# Minibinder edits against a Bacillota aldo/keto reductase

The target is an aldo/keto reductase from Bacillota.

Target sequence: MSFHDKADVLDMILTENPDIEVVQIQFNYVDYEDPAIQSKACYEVCRKHNKSVIVMEPVKGSNLVNLPKEAKAVYDKLGTMSYASYALRFAVGFDGMMMVLSGMSDMNQMKDNLSFMKDFQPLSLKEQEAVKQVTEISLYALRSDFILNFCVL

Starting binder sequence: GRRDRDDDDVRFLVALIQSFAAANPDDPDRAREFVREAFDVYDIRASDDEVEEAAERALVAARRMRDGDPGLLESLDPTRDLLRRLYRRSR

Predicted complex (target, then binder):
């Protein structure tokens, strides 16, 4: 089941439909605490009902690969891992994540994914802090664009 | 430990192969190509027939997911069982 609403609606659906085995949710580190998407809360509802999760948009339509320069600088200080690695390692590091629906049709991208999923390392504390900083940079840029567009109108 | 790492390897091997099949449900040549690459990275020794079988099982599950067929989790068991067996044989 592909789900695109708030966590309390998901909780009701899974309660009323116990035969649902797997839930597809939008899940990435920018949407994790987003009040509209609620990736964290939806994930917690899935786990409460013991449902497996399919991750949609782990790189948020490539926005977590094609980062603003300031966000790239945050990750570049950590080392040489790809920007995609932080997003995918964030998403698959949660229990019950069975699949990832991402642009995995490119063999070079898939080779990169294999390289950091083999001998998987969860995000370190330093990497988690970097992800938080990149999230804040990304959310600020989106809010600034919205304010500017609204003020022009 | 070593057992936790082996369980993680099998889990992510299954997840990546199944995810690639789901993205390419009508392209068995690409599924086999990815399976070969994944087996190389995970140091899995497999025959061409075993590569083809892994790709085929993953594509069956991927097509059921695309079509909304019931029993998706059960359809993943053959893929998981095969991949776990090949992984452990190659240790």

All structures and effects on binding described here are computed predictions, not measurements.

1. In the Arg5Lys variant, the binder's predicted hold on the target is about the same. Arg5, in the binder's first helix, only grazes target Asp119. Lysine forms a salt bridge with that aspartate but also sits near the like charge of target Lys118, so attraction and repulsion may cancel. The starting design stays.

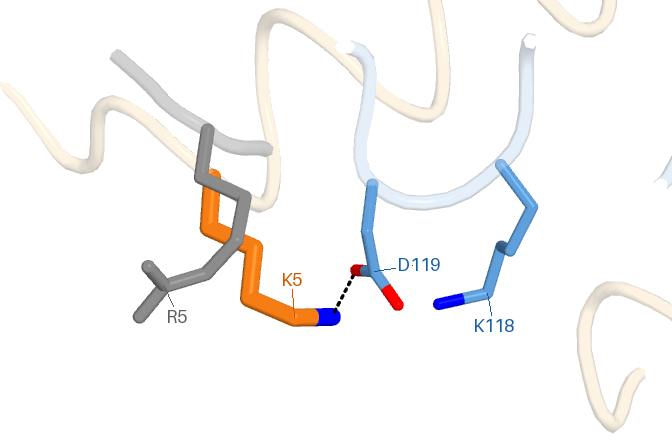
Arg5Lys beside target Lys118 and Asp119, with the old side chain gray, the new one orange and target residues blue. Here and below, any dashes link polar atoms that lie close in one sampled model; the text follows the consensus of the predictions, so the two can differ.

2. With Glu33Leu, the binder is predicted to hold the target about as firmly as before. Glutamate and leucine at this second-helix position both rest against target Met107, and making the contact more hydrophobic brings no evident gain. The edit is dropped.

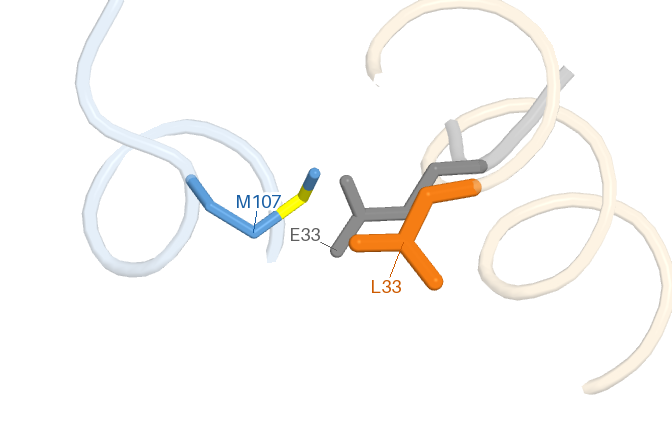
Glu33Leu beside target Met107.

3. Edited by Ala38Leu, the binder is expected to bind far less strongly. Ala38, in the second helix, lies against target Leu114, whereas the leucine variant has no reliably modelled placement on the target. There may be room here only for a small side chain, and alanine stays.

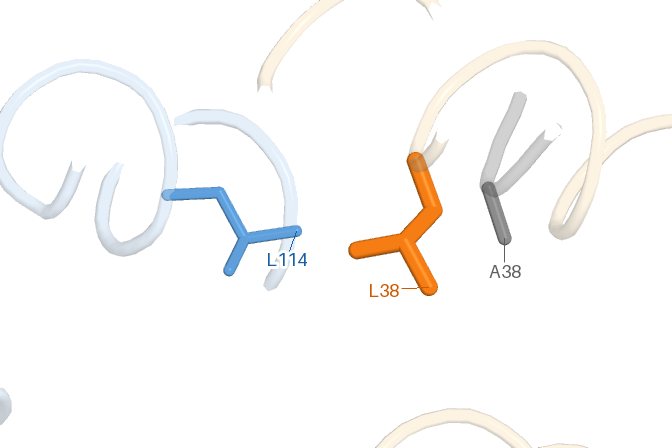
Ala38Leu beside target Leu114.

4. In the Arg11Ala/Phe20Pro variant, the predicted hold is far weaker. In the starting design's first helix, Arg11 brushes target Val92, Phe94 and Met97, while Phe20 packs against target Met104, Ser105 and Met110. The variant cannot be placed with confidence. Proline removes the aromatic ring and tends to disrupt helices, but the two edits' effects cannot be separated. Neither is kept.

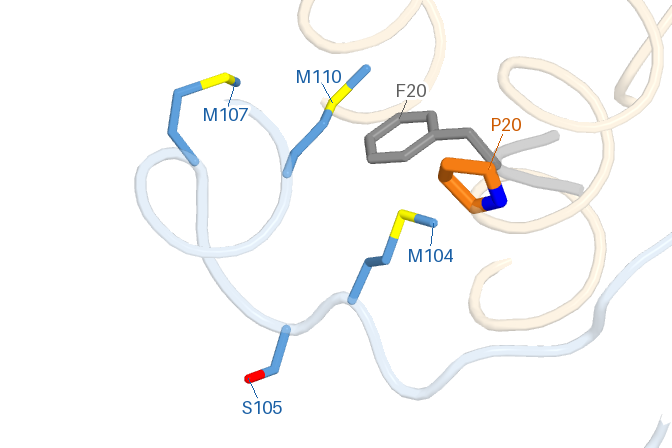
Phe20Pro with target Met104, Ser105, Met107 and Met110.

5. With Glu33Val, the modelled binder holds the target about as firmly as the starting design, which stays. Valine touches target Met107 just as glutamate and leucine do. This contact appears tolerant of differences in both charge and shape.

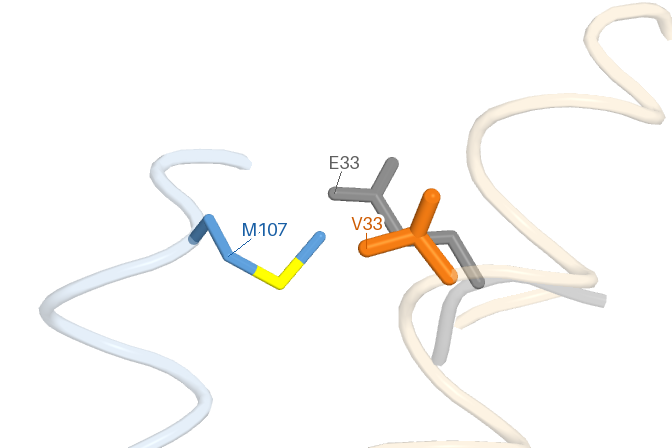
Glu33Val beside target Met107.

6. Edited by Asp8Ala/Ala22Val, the binder is expected to bind more strongly, and this becomes the best design so far. Both positions lie in the first helix. Position 8 has no lasting target contact before or after. Ala22 scarcely reaches target Met99 and Leu101, whereas the larger valine packs against both. Binder Arg11 also gains a hydrogen bond to the backbone of target Phe94. Fuller hydrophobic packing is a plausible cause, although neither edit is tested alone.

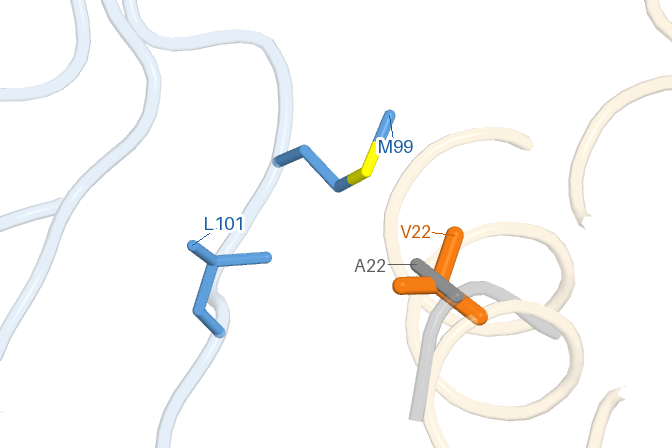
Ala22Val beside target Met99 and Leu101.

7. In the Ser19Trp variant, the predicted hold is weaker than in the best design so far. Ser19, in the first helix, hydrogen-bonds to the backbone of target Val100 and touches target Met104. Tryptophan retains these contacts and spreads along the target loop from Met99 to Ser102. Binder Glu37 gains a salt bridge to target Lys111 but leaves target Leu114, and binder Arg11 loses its hydrogen bond to the target's Met97 backbone. The bulky ring may unsettle the surrounding fit, and serine stays.

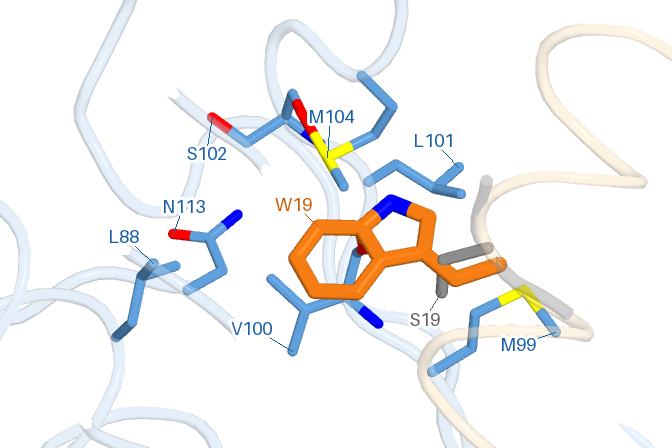
Ser19Trp among target residues including Met99, Val100, Leu101, Ser102 and Met104.

8. With Asp9Tyr/Phe20Trp, the binder is predicted to hold the target far less firmly. Asp9, in the first helix, makes a salt bridge with target Lys118 and a hydrogen bond to the backbone of target Asp119, despite that residue's like charge. Binder Phe20 lies against target Met107 and Met110. No dependable arrangement emerges for the variant, so the lost charge, the added bulk or both could be responsible. Both edits are discarded.

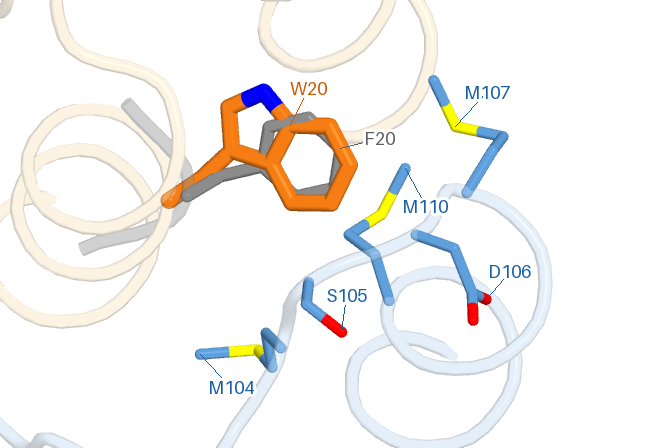
Phe20Trp with target Met104, Ser105, Asp106, Met107 and Met110.

9. Edited by Phe20Thr, the binder is expected to bind less strongly. The phenyl ring packs against target Met107 and Met110, while threonine only skims target Met104 and Met110. The salt bridge from binder Asp9 to target Lys118 also disappears. A short, polar side chain probably leaves this methionine-rich patch underfilled, and phenylalanine stays.

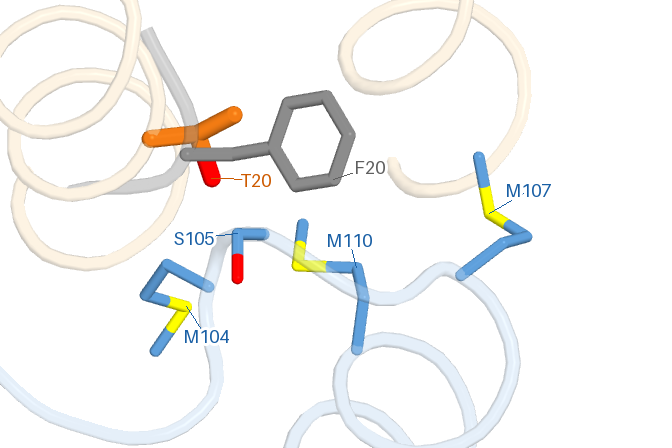
Phe20Thr with target Met104, Ser105, Met107 and Met110.

10. In the Arg11Ile variant, the predicted hold is weaker. In the best design so far, Arg11 hydrogen-bonds to the backbone of target Val92, Phe94 and Met97, whereas isoleucine makes no persistent contact. Those residues have hydrophobic side chains, but it is their backbone that the arginine engages, which probably calls for a long hydrogen-bond donor. Arginine is retained.

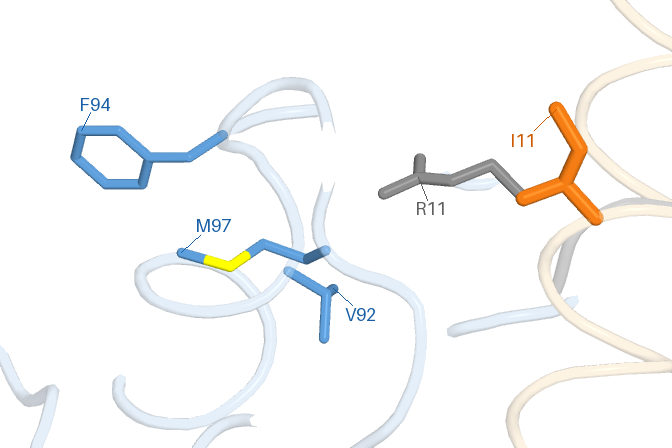
Arg11Ile beside target Val92, Phe94 and Met97.

11. With Asp9Gly, the modelled binder holds the target less firmly. Glycine gives up the salt bridge to target Lys118 and the hydrogen bond to the target's Asp119 backbone. Lys118 instead pairs with binder Asp43 and hydrogen-bonds to the backbone of binder Val41, apparently without making up the loss. Glycine may also loosen the helix. Aspartate stays.

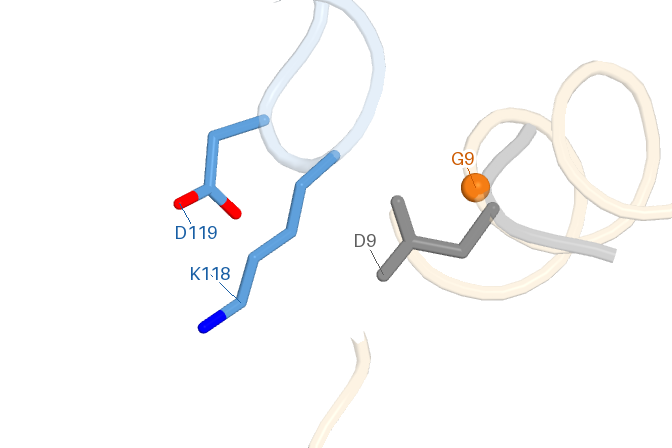
Asp9Gly beside target Lys118 and Asp119.

12. Edited by Phe34Ile, the binder is expected to bind far less strongly. Phe34, in the second helix, spans target Met107, Met110 and Leu114. Isoleucine keeps the methionines but misses Leu114. Binder Phe20 shifts from target Met107 to Met104, and target Lys118 trades its salt bridge with binder Asp9 for hydrogen bonds with binder Val41 and Tyr42. The shorter, branched side chain seems unable to cover the patch, and the edit is dropped.

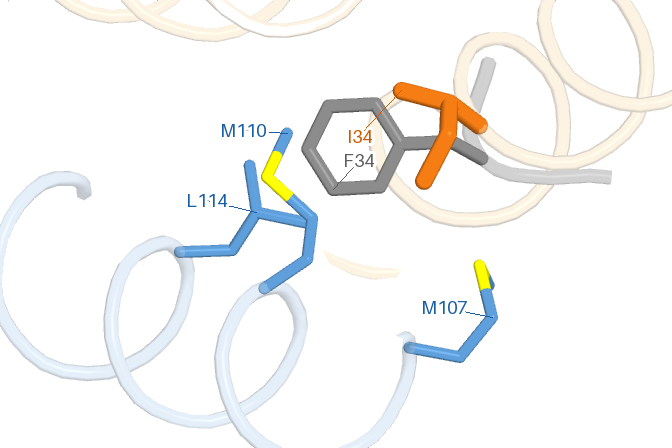
Phe34Ile with target Met107, Met110 and Leu114.

13. In the Phe12Tyr/Ser19Asp variant, the predicted hold is weaker. In the first helix, tyrosine preserves Phe12's packing against target Val92, Met117 and Phe120. Asp19 exchanges serine's hydrogen bond to the target's Val100 backbone for bonds to target Ser102. Binder Arg11 loses its bonds to target Val92 and Phe94, and binder Phe20 leaves target Met107. Either new polar group could be disturbing the fit, and neither edit is kept.

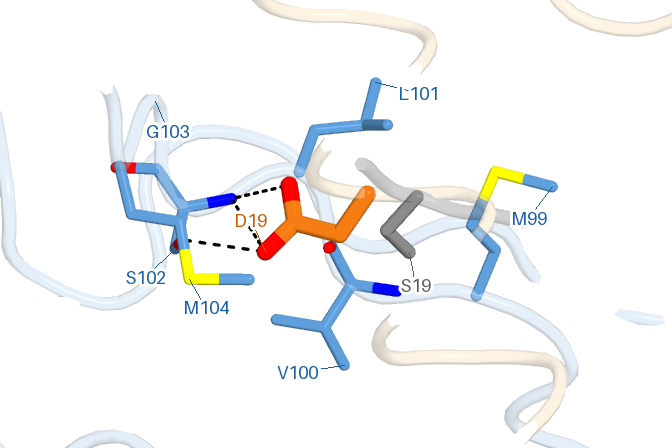
Ser19Asp beside the target stretch from Met99 to Met104.

14. With Ala15Ile, the binder is predicted to hold the target more firmly, making this the best design so far. Ala15, in the first helix, hardly reaches target Met98, whereas isoleucine packs against it. Neighboring binder Leu16 gains contact with target Met104, although binder Ala38 loses touch with target Leu114. The larger hydrophobic side chain probably fills space that alanine leaves empty.

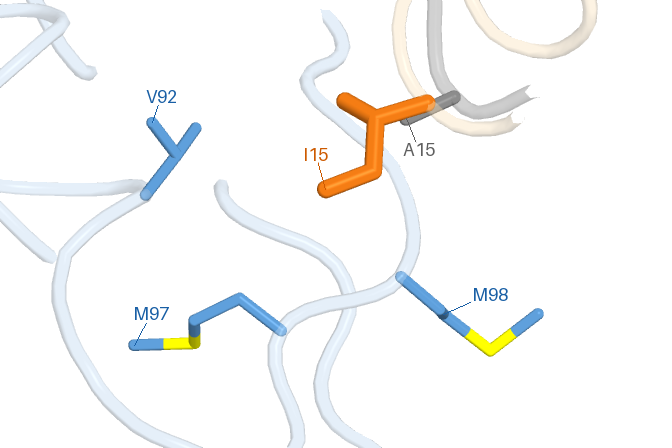
Ala15Ile with target Val92, Met97 and Met98.

15. Edited by Phe34Lys/Val41Glu, the binder is expected to bind far less strongly. Lys34 touches target Met107 and Met110 but, like isoleucine, misses Leu114. Farther along the second helix, Glu41 keeps valine's contacts with target Leu114 and Lys118 and hydrogen-bonds through its backbone to the latter. That lysine's salt bridge switches from binder Asp9 to Asp43, and binder Leu16 and Glu33 lose some packing. Charges on this largely hydrophobic face are probably costly, though each edit's share is unknown. Both are discarded.

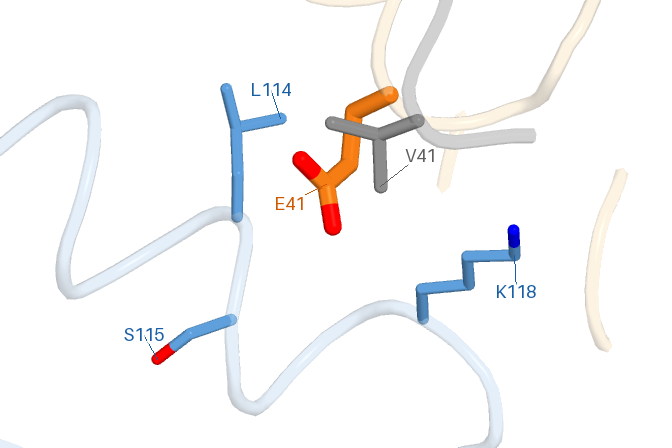
Val41Glu with target Leu114, Ser115 and Lys118.

16. In the Asp40Glu variant, the predicted hold is essentially unchanged. Neither residue at this second-helix position makes sustained contact with the target, and the charge is conserved, so little effect is to be expected. Aspartate stays.

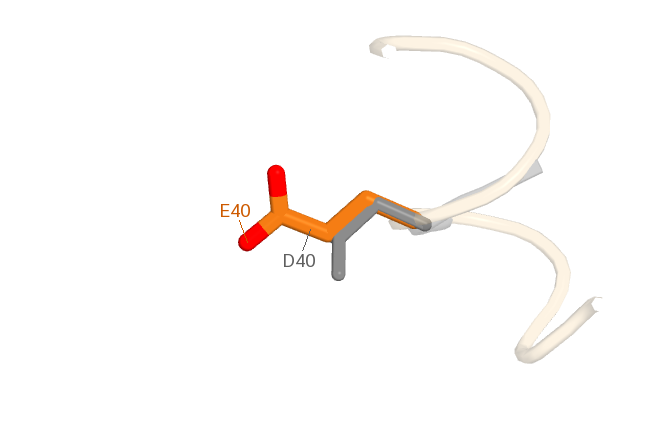
Asp40Glu, with no target residue near enough to be drawn.

17. With Phe34Met, the modelled binder holds the target more firmly, and this becomes the best design so far. Methionine preserves phenylalanine's contacts with target Met107, Met110 and Leu114. Binder Ile15 now reaches target Val92, Phe20 touches target Ser105, and Asn24 hydrogen-bonds to that serine's backbone, while binder Val22 leaves target Met99. Longer than isoleucine, uncharged unlike lysine and more flexible than phenylalanine, methionine may cover the patch while letting its neighbors settle.

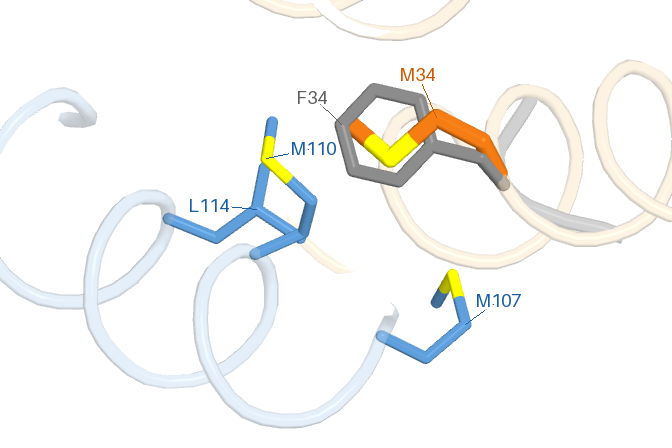
Phe34Met with target Met107, Met110 and Leu114.

18. Edited by Tyr42Glu, the binder is expected to bind far less strongly. Tyr42, in the second helix, packs against target Leu114 and Lys118, while glutamate only grazes target Met117, Lys118 and Asp119. Binder Asp9 loses its salt bridge and binder Met34 leaves target Leu114, and new contacts by binder Asp9, Val22 and Ala38 do not appear to compensate. The ring's broad surface seems to matter more than a charge opposite to that of Lys118. Tyrosine stays.

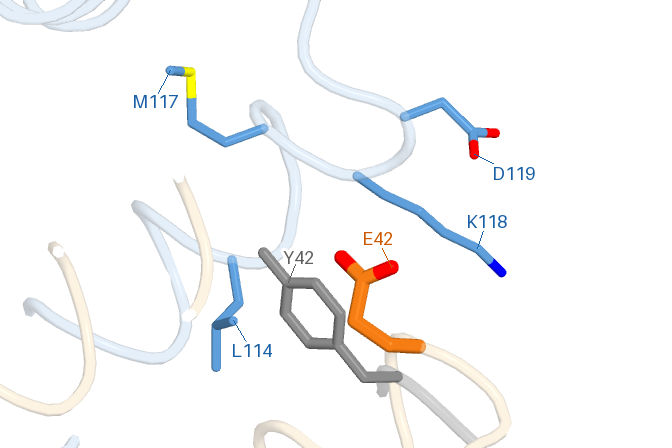
Tyr42Glu with target Leu114, Met117, Lys118 and Asp119.

The best design overall carries Asp8Ala/Ala15Ile/Ala22Val/Phe34Met. It is predicted to bind far more strongly than the starting design, and its interface is modelled with confidence.

Final binder sequence: GRRDRDDADVRFLVILIQSFAVANPDDPDRAREMVREAFDVYDIRASDDEVEEAAERALVAARRMRDGDPGLLESLDPTRDLLRRLYRRSR

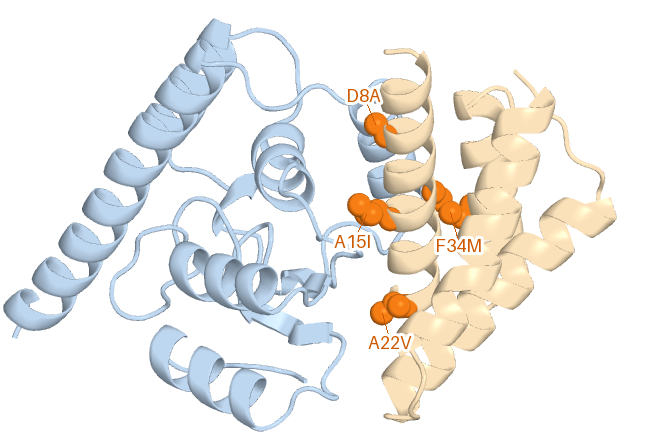
The final complex, with the target pale blue, the binder pale orange and side chains that differ from the start shown as orange spheres.

The predictions favor a binder that covers this target's methionine-rich surface with well-fitted hydrophobic side chains. Binder position 15 does better with isoleucine against target Met98, and position 34 with a long, flexible, nonpolar residue spanning target Met107, Met110 and Leu114. Phe20 and Tyr42 supply aromatic packing, and Val22 near target Leu101 belongs to a favorable pair of edits. Binder Phe12, Leu16, Val41, Met65, Leu73 and Leu76 add further packing, though none is tested alone.

The favored polar contacts are binder Arg11 and the small Ser19 bonding to the target's backbone, and binder Asp9 pairing with target Lys118. Binder positions 5, 33 and 40 tolerate the changes tried. The predictions weigh against added bulk at 19 or 38, short side chains at 20 or 34, glutamate in place of Tyr42, and loss of the polar groups at 9 or 11.